Variants of a minibinder against the tRNA methyltransferase TrmJ

Target sequence: MLQHIRIVLVQTFHPGNIGAAARAMKTMGLTELVLVNPRMFPDEEATRLAAGATDVLESARVVSSLEEAVNDCVQVVGASARLRSLPLPHFDEPDDMAEDVIQNAQTAPVALVFGRERSGLTNGEIRCCTHQVSIPANPDYGILNLSQAVQILAYEVHRAWRKG

Starting binder sequence: RSPAEERLIERLIREHHRLNGALFEAIDNGNNLAQLKGVQREIKAILAQRIFAVLRNMFRQLLASTESFIRIAKAQ

Backbone model:
Amino acid sequence: MLQHIRIVLVQTFHPGNIGAAARAMKTMGLTELVLVNPRMFPDEEATRLAAGATDVLESARVVSSLEEAVNDCVQVVGASARLRSLPLPHFDEPDDMAEDVIQNAQTAPVALVFGRERSGLTNGEIRCCTHQVSIPANPDYGILNLSQAVQILAYEVHRAWRKG
Amino acid sequence: RSPAEERLIERLIREHHRLNGALFEAIDNGNNLAQLKGVQREIKAILAQRIFAVLRNMFRQLLASTESFIRIAKAQ
């Protein structure tokens, strides 16, 4: 069922962040990566930072729209640095998100969606999501690198899978 | 799962995506009450069917969101 959990990176600017995300995924048993309009992919920097996870990169799909990346997913969770006032259910805690995700992945694919390194997901992209999740962090310095956000959510998904 | 059940699951996933988009469109149109009530009716029709629990939960969540915006529209 971990294989039914899809990591989607939207318009990632730095190819090294794609590699680092793939590495974070593999440490937690996630192997399905989809890239929406990455600036540079394939790229040697992505390969180098993936380390032992180049198989995740080699299997990655590159698509032209978020809709294409998630149209078969029963649940689409957009990761956001802050909550948005939208008609989407949101998870204030990653572990609550992960419990829901593991249950839903038994039926069909589930996507976790991450936006651009600095600006995240656009309002239009959030409209493709069914849920939102935020990672509570230090209010004085809560900026997470893309791969750190992937690692935290992937860990909680792995933890929910282990306990299930 | 039978091929028929798989096709039903796939159809309902597409319906959920479509109705989610329709809700946002109604909101963008100033919380248009007729559009919101249309989305509500379609979700209720789907929930009247016997469907897999995860899909039932997803449509229930979308219904709750839609009904929240109906309340906002009536207060306008």

The target is tRNA (cytidine/uridine-2'-O-)-methyltransferase TrmJ from Pseudomonadota. The site takes in target residues Val70 to Val76, the loop from Ser85 to Pro89, the stretch from Asp100 to Ala108, and Ile126 to His131. The 76-residue binder meets it mainly through helices 1 and 3.

All structures and binding outcomes here are computed, and none has been measured. Each variant makes one substitution in the running best binder, which at first is the starting design.

1. Glutamine 61 to methionine replaces a helix 3 residue that hydrogen-bonds to target His131. For binding, is this variant an upgrade or a downgrade? Result: A large predicted downgrade. The binder can no longer be placed reliably on the target. Methionine has a similar length but no amide, so the lost hydrogen bond is the likely cause.

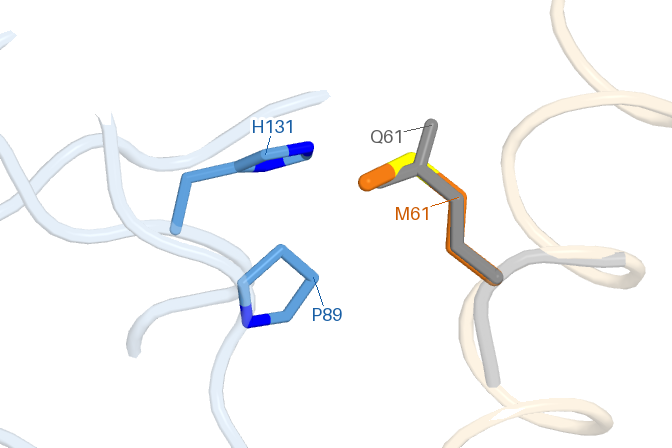
Glutamine 61 to methionine near target Pro89 and His131, with the old side chain gray, the new one orange and target residues blue. Dashes in these pictures mark polar contacts in a single prediction; only those that persist from model to model count as bonds in the text.

2. Binder Leu23, in helix 1, only grazes target Pro87. Leucine 23 to phenylalanine: keep or toss? Result: Either; predicted binding is about the same, and leucine stays. The ring packs against Pro87, but binder Ile27 loses that proline, binder His16 loses target Thr130, and binder Asn20 loses its hydrogen bond to target Cys129. The gain and losses seem to cancel.

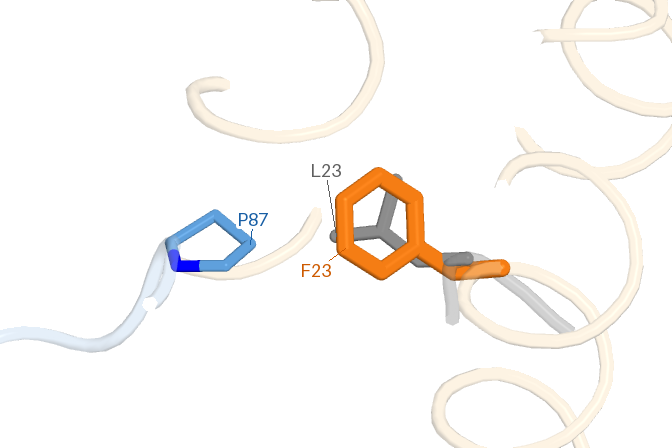
Leucine 23 to phenylalanine beside target Pro87.

3. Binder Asn20, in helix 1, hydrogen-bonds to the backbone of target Arg127 and Cys129. Will asparagine 20 to valine let the binder engage the target more strongly? Result: No, far less strongly in the prediction. Valine merely brushes those residues, and binder Met58 loses its packing against target Val74 and Thr130. This stretch of target backbone probably needs a hydrogen-bonding side chain, which valine lacks.

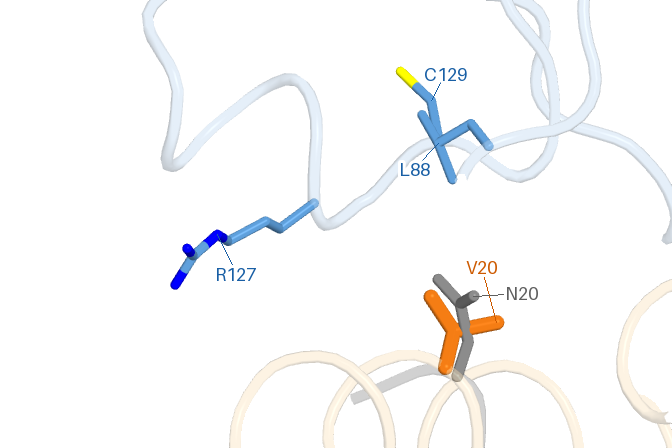
Asparagine 20 to valine with target Leu88, Arg127 and Cys129.

4. Binder Phe69, in helix 3, rests against target Pro87. Does phenylalanine 69 to tyrosine weaken or strengthen the association? Result: It is predicted to do neither, and phenylalanine stays. Tyrosine rests against the same proline, which suggests that the ring makes the contact and the added hydroxyl contributes little.

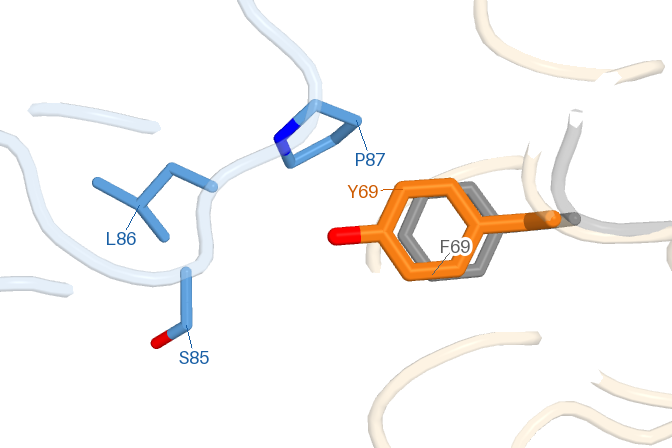
Phenylalanine 69 to tyrosine with target Ser85, Leu86 and Pro87.

5. Binder Phe24, in helix 1, packs against target Pro87, Leu88 and Arg127. What does phenylalanine 24 to lysine do to binding? Result: It greatly weakens predicted binding. No dependable bound arrangement emerges. Lysine removes a broad nonpolar surface and would bring a positive charge close to Arg127, and either could be responsible.

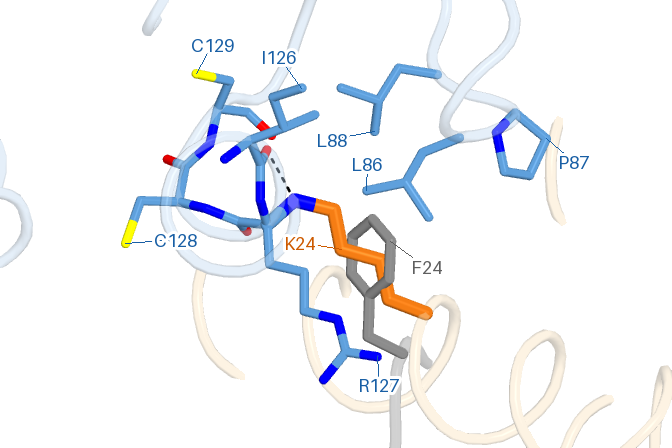
Phenylalanine 24 to lysine among target Leu86 to Leu88 and Ile126 to Cys129.

6. Binder Glu25, in helix 1, has no lasting contact with the target. Does glutamate 25 to aspartate reduce the binder's affinity? Result: No, it raises predicted affinity, and this variant becomes the running best. Asp25 forms a salt bridge with target Arg127, and the backbone of binder Gly21 gains a hydrogen bond to the same arginine. Since the charge is unchanged, the likely explanation is geometry: the shorter side chain holds its carboxylate where the arginine can meet it.

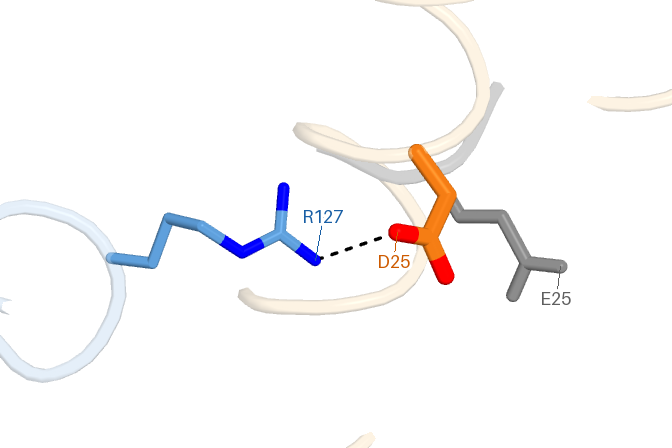
Glutamate 25 to aspartate beside target Arg127.

7. With Asp25 in place, binder Phe24 touches target Pro87, Leu88, Ile126 and Arg127. Is phenylalanine 24 to leucine an upgrade or a downgrade? Result: A large downgrade in modelled binding. Leucine keeps Pro87 and Arg127 but misses Leu88 and Ile126. Binder His17, Leu23 and Gln61 also lose packing against target Asn71, Pro87 and Pro89, respectively. Being hydrophobic is apparently not enough without the ring's size and shape.

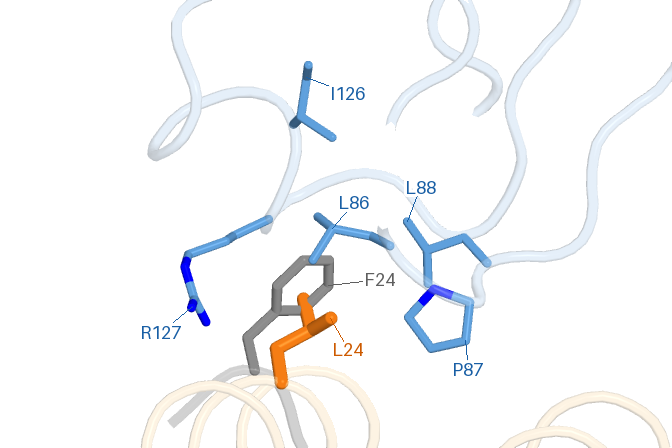
Phenylalanine 24 to leucine with target Pro87, Leu88, Ile126 and Arg127.

8. Phenylalanine 24 to valine puts a small, branched side chain in place of the ring that touches target Pro87, Leu88, Ile126 and Arg127. Keep or toss, binding-wise? Result: Toss; computed binding worsens sharply. The binder's position on the target becomes uncertain. Valine is probably too short to span this patch, and it is also less suited to a helix.

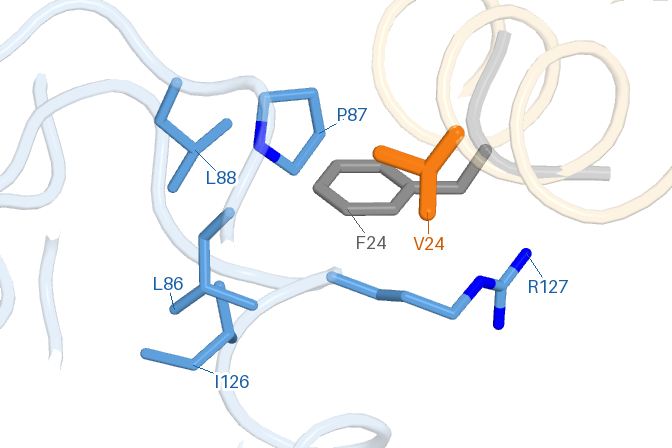
Phenylalanine 24 to valine with target Pro87, Leu88, Ile126 and Arg127.

9. Phenylalanine 24 to lysine replaces the same ring, this time with binder Asp25 next door. Will it let the binder engage the target more strongly? Result: No, it is expected to engage far less strongly. Again no trustworthy complex is found. The neighboring aspartate evidently cannot make up for trading aromatic packing for a positive charge.

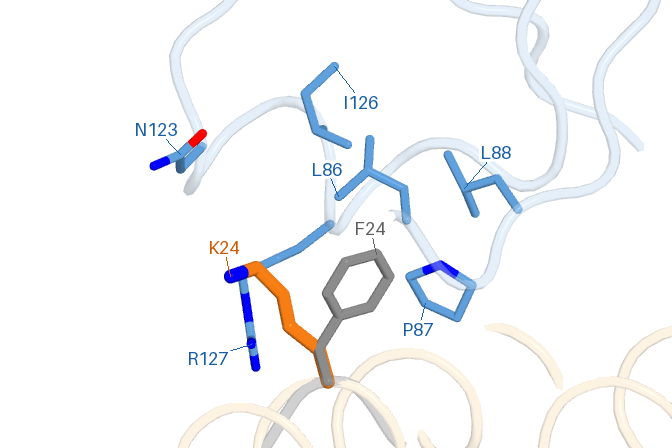
Phenylalanine 24 to lysine, laid onto the earlier design's pose, with target Pro87, Leu88, Asn123, Ile126 and Arg127.

10. Binder Arg71, in helix 3, makes no consistent target contact. Does arginine 71 to glutamate weaken or strengthen the association? Result: Neither, as modelled, and arginine stays. Glutamate finds no stable partner either, so this position is probably too far from the target for a charge reversal to matter.

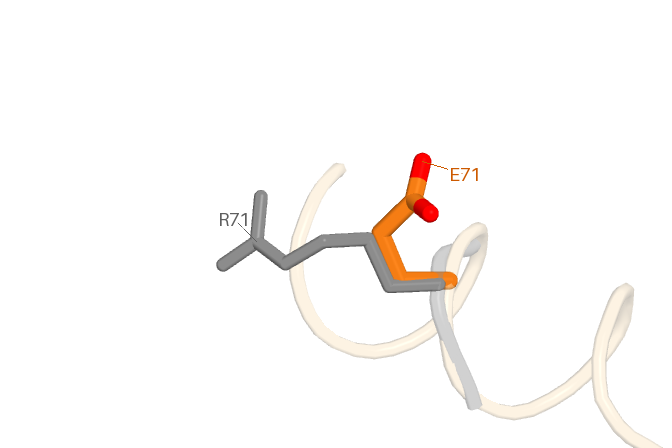
Arginine 71 to glutamate, with no target residue near enough to draw.

11. Binder Asn57, also in helix 3, has no regular partner on the target. What does asparagine 57 to lysine do to binding? Result: It strengthens predicted binding, and Lys57 joins Asp25 in the running best. The lysine makes a salt bridge with target Asp100 and a hydrogen bond with target Asn104. Its length and positive charge appear to let it pair with groups beyond asparagine's reach.

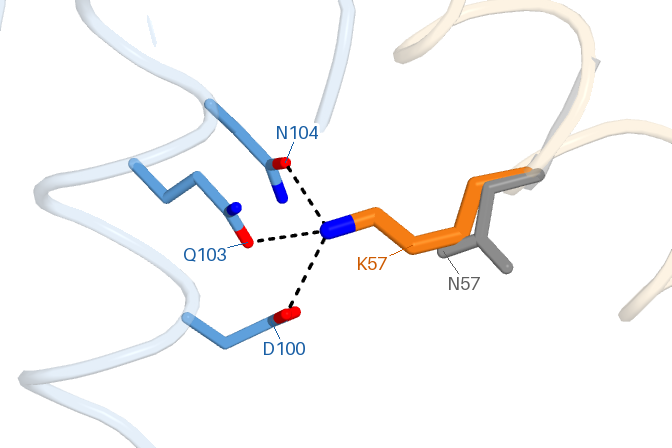
Asparagine 57 to lysine with target Asp100, Gln103 and Asn104.

12. Binder Lys57 now pairs with target Asp100 and Asn104. Does lysine 57 to isoleucine reduce the binder's affinity? Result: Yes, it reduces predicted affinity greatly. Isoleucine keeps neither interaction and forms no lasting contact in their place. This supports the idea that the polar face of this target helix rewards a long, positively charged partner.

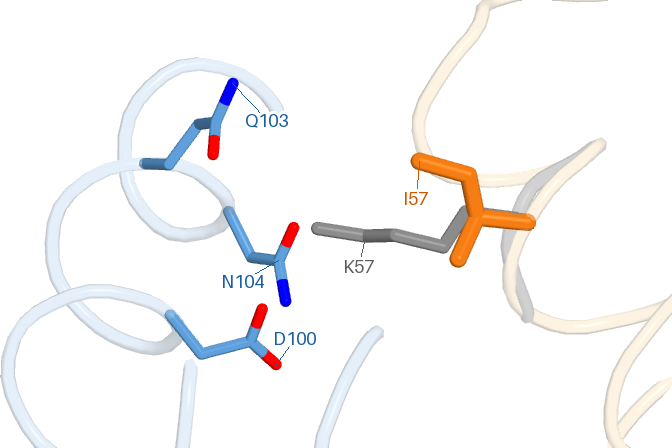
Lysine 57 to isoleucine with target Asp100, Gln103 and Asn104.

13. Binder Ile13, in helix 1, sits against target Asp72, Cys73 and Val74. Is isoleucine 13 to lysine an upgrade or a downgrade? Result: A large predicted downgrade. The variant has no well-defined placement on the target. Although Asp72 might look like a partner for lysine, close nonpolar packing against this loop seems to matter more.

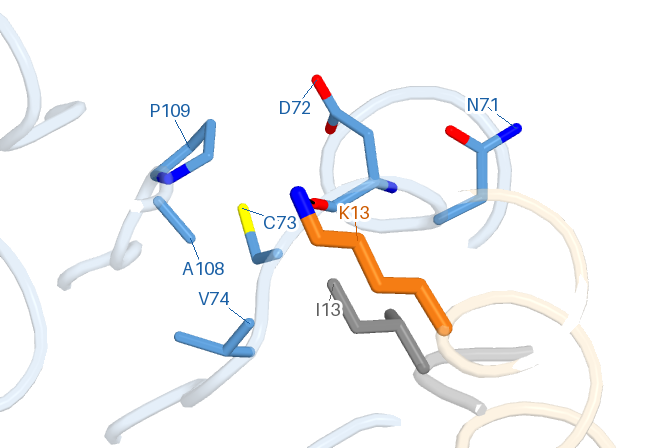
Isoleucine 13 to lysine with target Asn71 to Val74, Ala108 and Pro109.

14. Binder Ser68, in helix 3, lacks a persistent target contact. Serine 68 to arginine: keep or toss? Result: Keep; computed binding improves, and the running best now carries Asp25, Lys57 and Arg68. The arginine hydrogen-bonds to the backbone of target Leu86. Its long side chain likely bridges a gap that serine cannot, adding a hold on that loop.

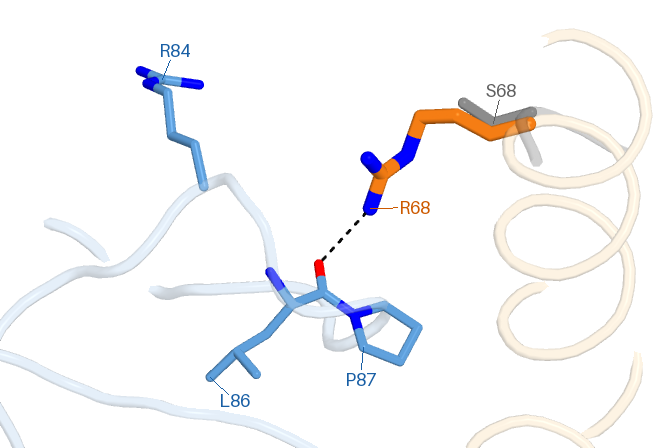
Serine 68 to arginine with target Arg84, Leu86 and Pro87.

15. Binder Gln61 still hydrogen-bonds to target His131. Will glutamine 61 to arginine let the binder engage the target more strongly? Result: No, about as strongly in the prediction, so glutamine stays. Arginine keeps the His131 bond and adds a salt bridge with target Asp100, while binder Met58 gains packing against target Asn104. Together with the methionine variant, this suggests that the His131 bond is what counts. The contacts do not explain why the additions bring no gain.

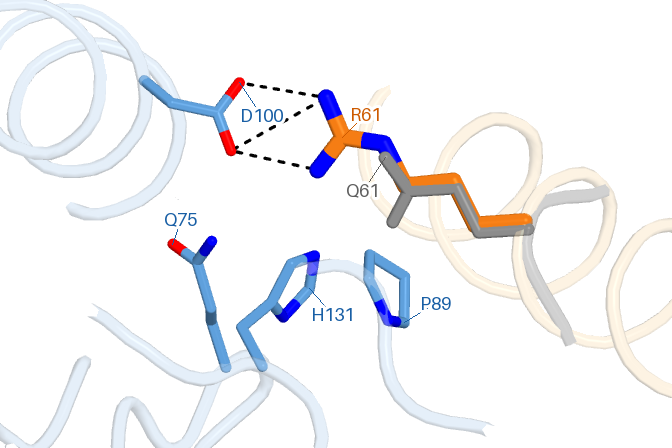
Glutamine 61 to arginine with target Gln75, Pro89, Asp100 and His131.

16. In the running best, binder Ile13 touches target Asp72 and Val74. Does isoleucine 13 to phenylalanine weaken or strengthen the association? Result: It weakens the modelled association severely. No convincing bound structure is obtained. Phenylalanine is nonpolar too, so its bulk or shape is the probable trouble. Like lysine, it may extend too far for the space beside this loop.

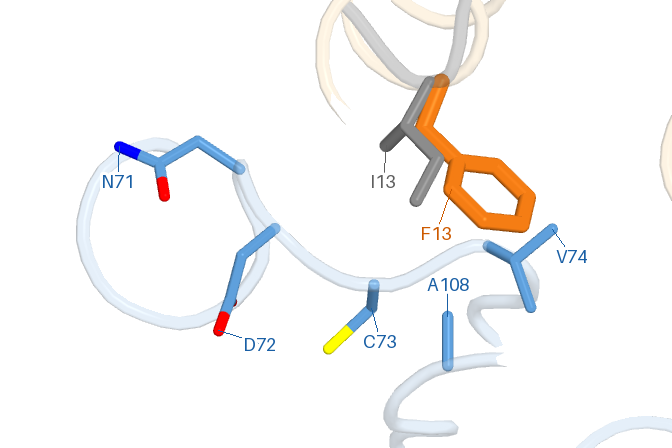
Isoleucine 13 to phenylalanine, laid onto the earlier design's pose, with target Asn71 to Val74 and Ala108.

17. Binder Ile9, in helix 1, makes only glancing contact with target Thr107 and Ala108. What does isoleucine 9 to methionine do to binding? Result: Nothing notable; predicted binding holds steady, and isoleucine stays. Methionine settles against Thr107, but this small contact, apparently at the edge of the interface, seems to add little.

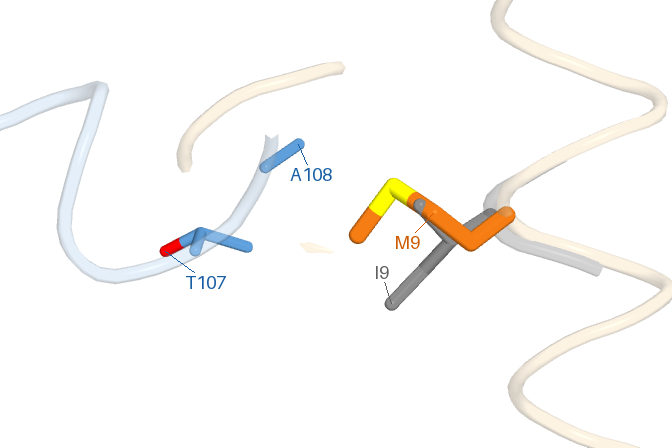
Isoleucine 9 to methionine with target Thr107 and Ala108.

18. Binder Phe24 continues to touch target Pro87, Leu88, Ile126 and Arg127. Does phenylalanine 24 to histidine reduce the binder's affinity? Result: Yes, it reduces predicted affinity. Histidine keeps Pro87 and Arg127 but loses Leu88 and Ile126. Its flat ring may imitate phenylalanine in part, while being too small and polar to cover the whole patch.

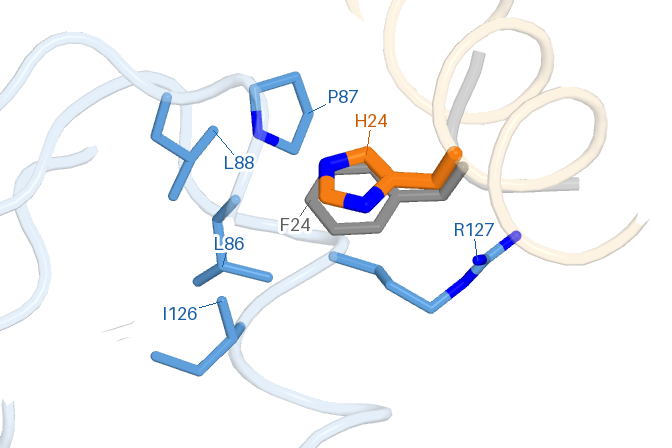
Phenylalanine 24 to histidine with target Pro87, Leu88, Ile126 and Arg127.

19. Phenylalanine 24 to methionine swaps the ring on that same target patch for a flexible nonpolar chain. Is this variant an upgrade or a downgrade? Result: A downgrade in expected binding. Methionine reaches target Leu88 and Arg127 but gives up Pro87 and Ile126, and new packing of binder Arg1 against target Thr107 does not compensate. A slender chain probably cannot cover as much surface as the ring.

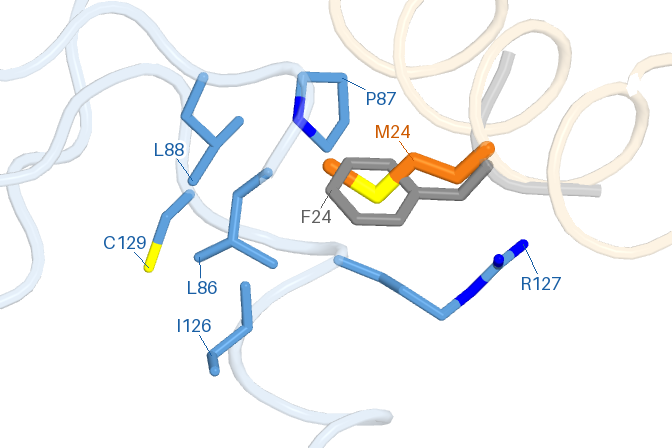
Phenylalanine 24 to methionine with target Pro87, Leu88, Ile126, Arg127 and Cys129.

The best design overall is variant 14, which combines glutamate 25 to aspartate, asparagine 57 to lysine and serine 68 to arginine. Its predicted binding is far better than that of the starting design, and its interface is modelled with confidence.

Final binder sequence: RSPAEERLIERLIREHHRLNGALFDAIDNGNNLAQLKGVQREIKAILAQRIFAVLRKMFRQLLASTERFIRIAKAQ

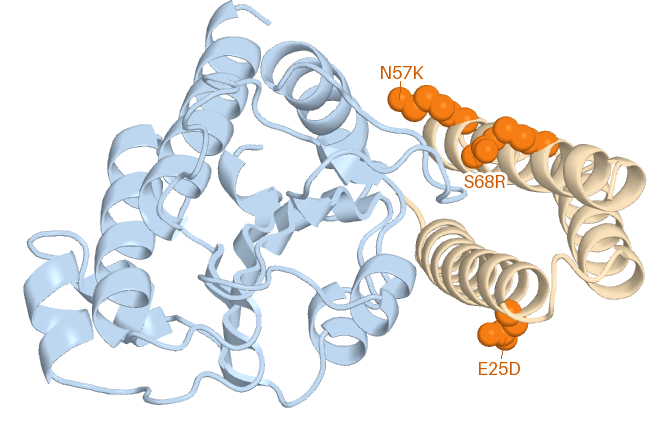
The whole final complex, with the target pale blue, the binder pale orange and the side chains that differ from the start as orange spheres.

For this target, the predictions favor closely fitted nonpolar side chains at binder positions 24 and 13. Phenylalanine at 24 spans target Pro87, Leu88, Ile126 and Arg127 and outperforms every replacement tried, while isoleucine at 13 suits the loop around target Val74. They also favor hydrogen-bonding side chains at 20 and 61: asparagine at 20 for the backbone of target Arg127 and Cys129, and glutamine or arginine at 61 for target His131.

Around this core, the predicted gains come from charged side chains of suitable length at positions that previously had no stable contact. These are aspartate at 25 for target Arg127, lysine at 57 for target Asp100 and Asn104, and arginine at 68 for the backbone of target Leu86. Binder Arg1, His16, His17, Ile27, Asp28, Val54, Met58 and Ser65 also contact the target, though no variant tests them. The substitutions tried at 9, 23, 69 and 71 make little difference.

The predictions argue strongly against lysine, valine or leucine at 24, and more moderately against histidine or methionine there. They also disfavor lysine or phenylalanine at 13, and nonpolar replacements that remove the polar contacts at 20, 57 and 61.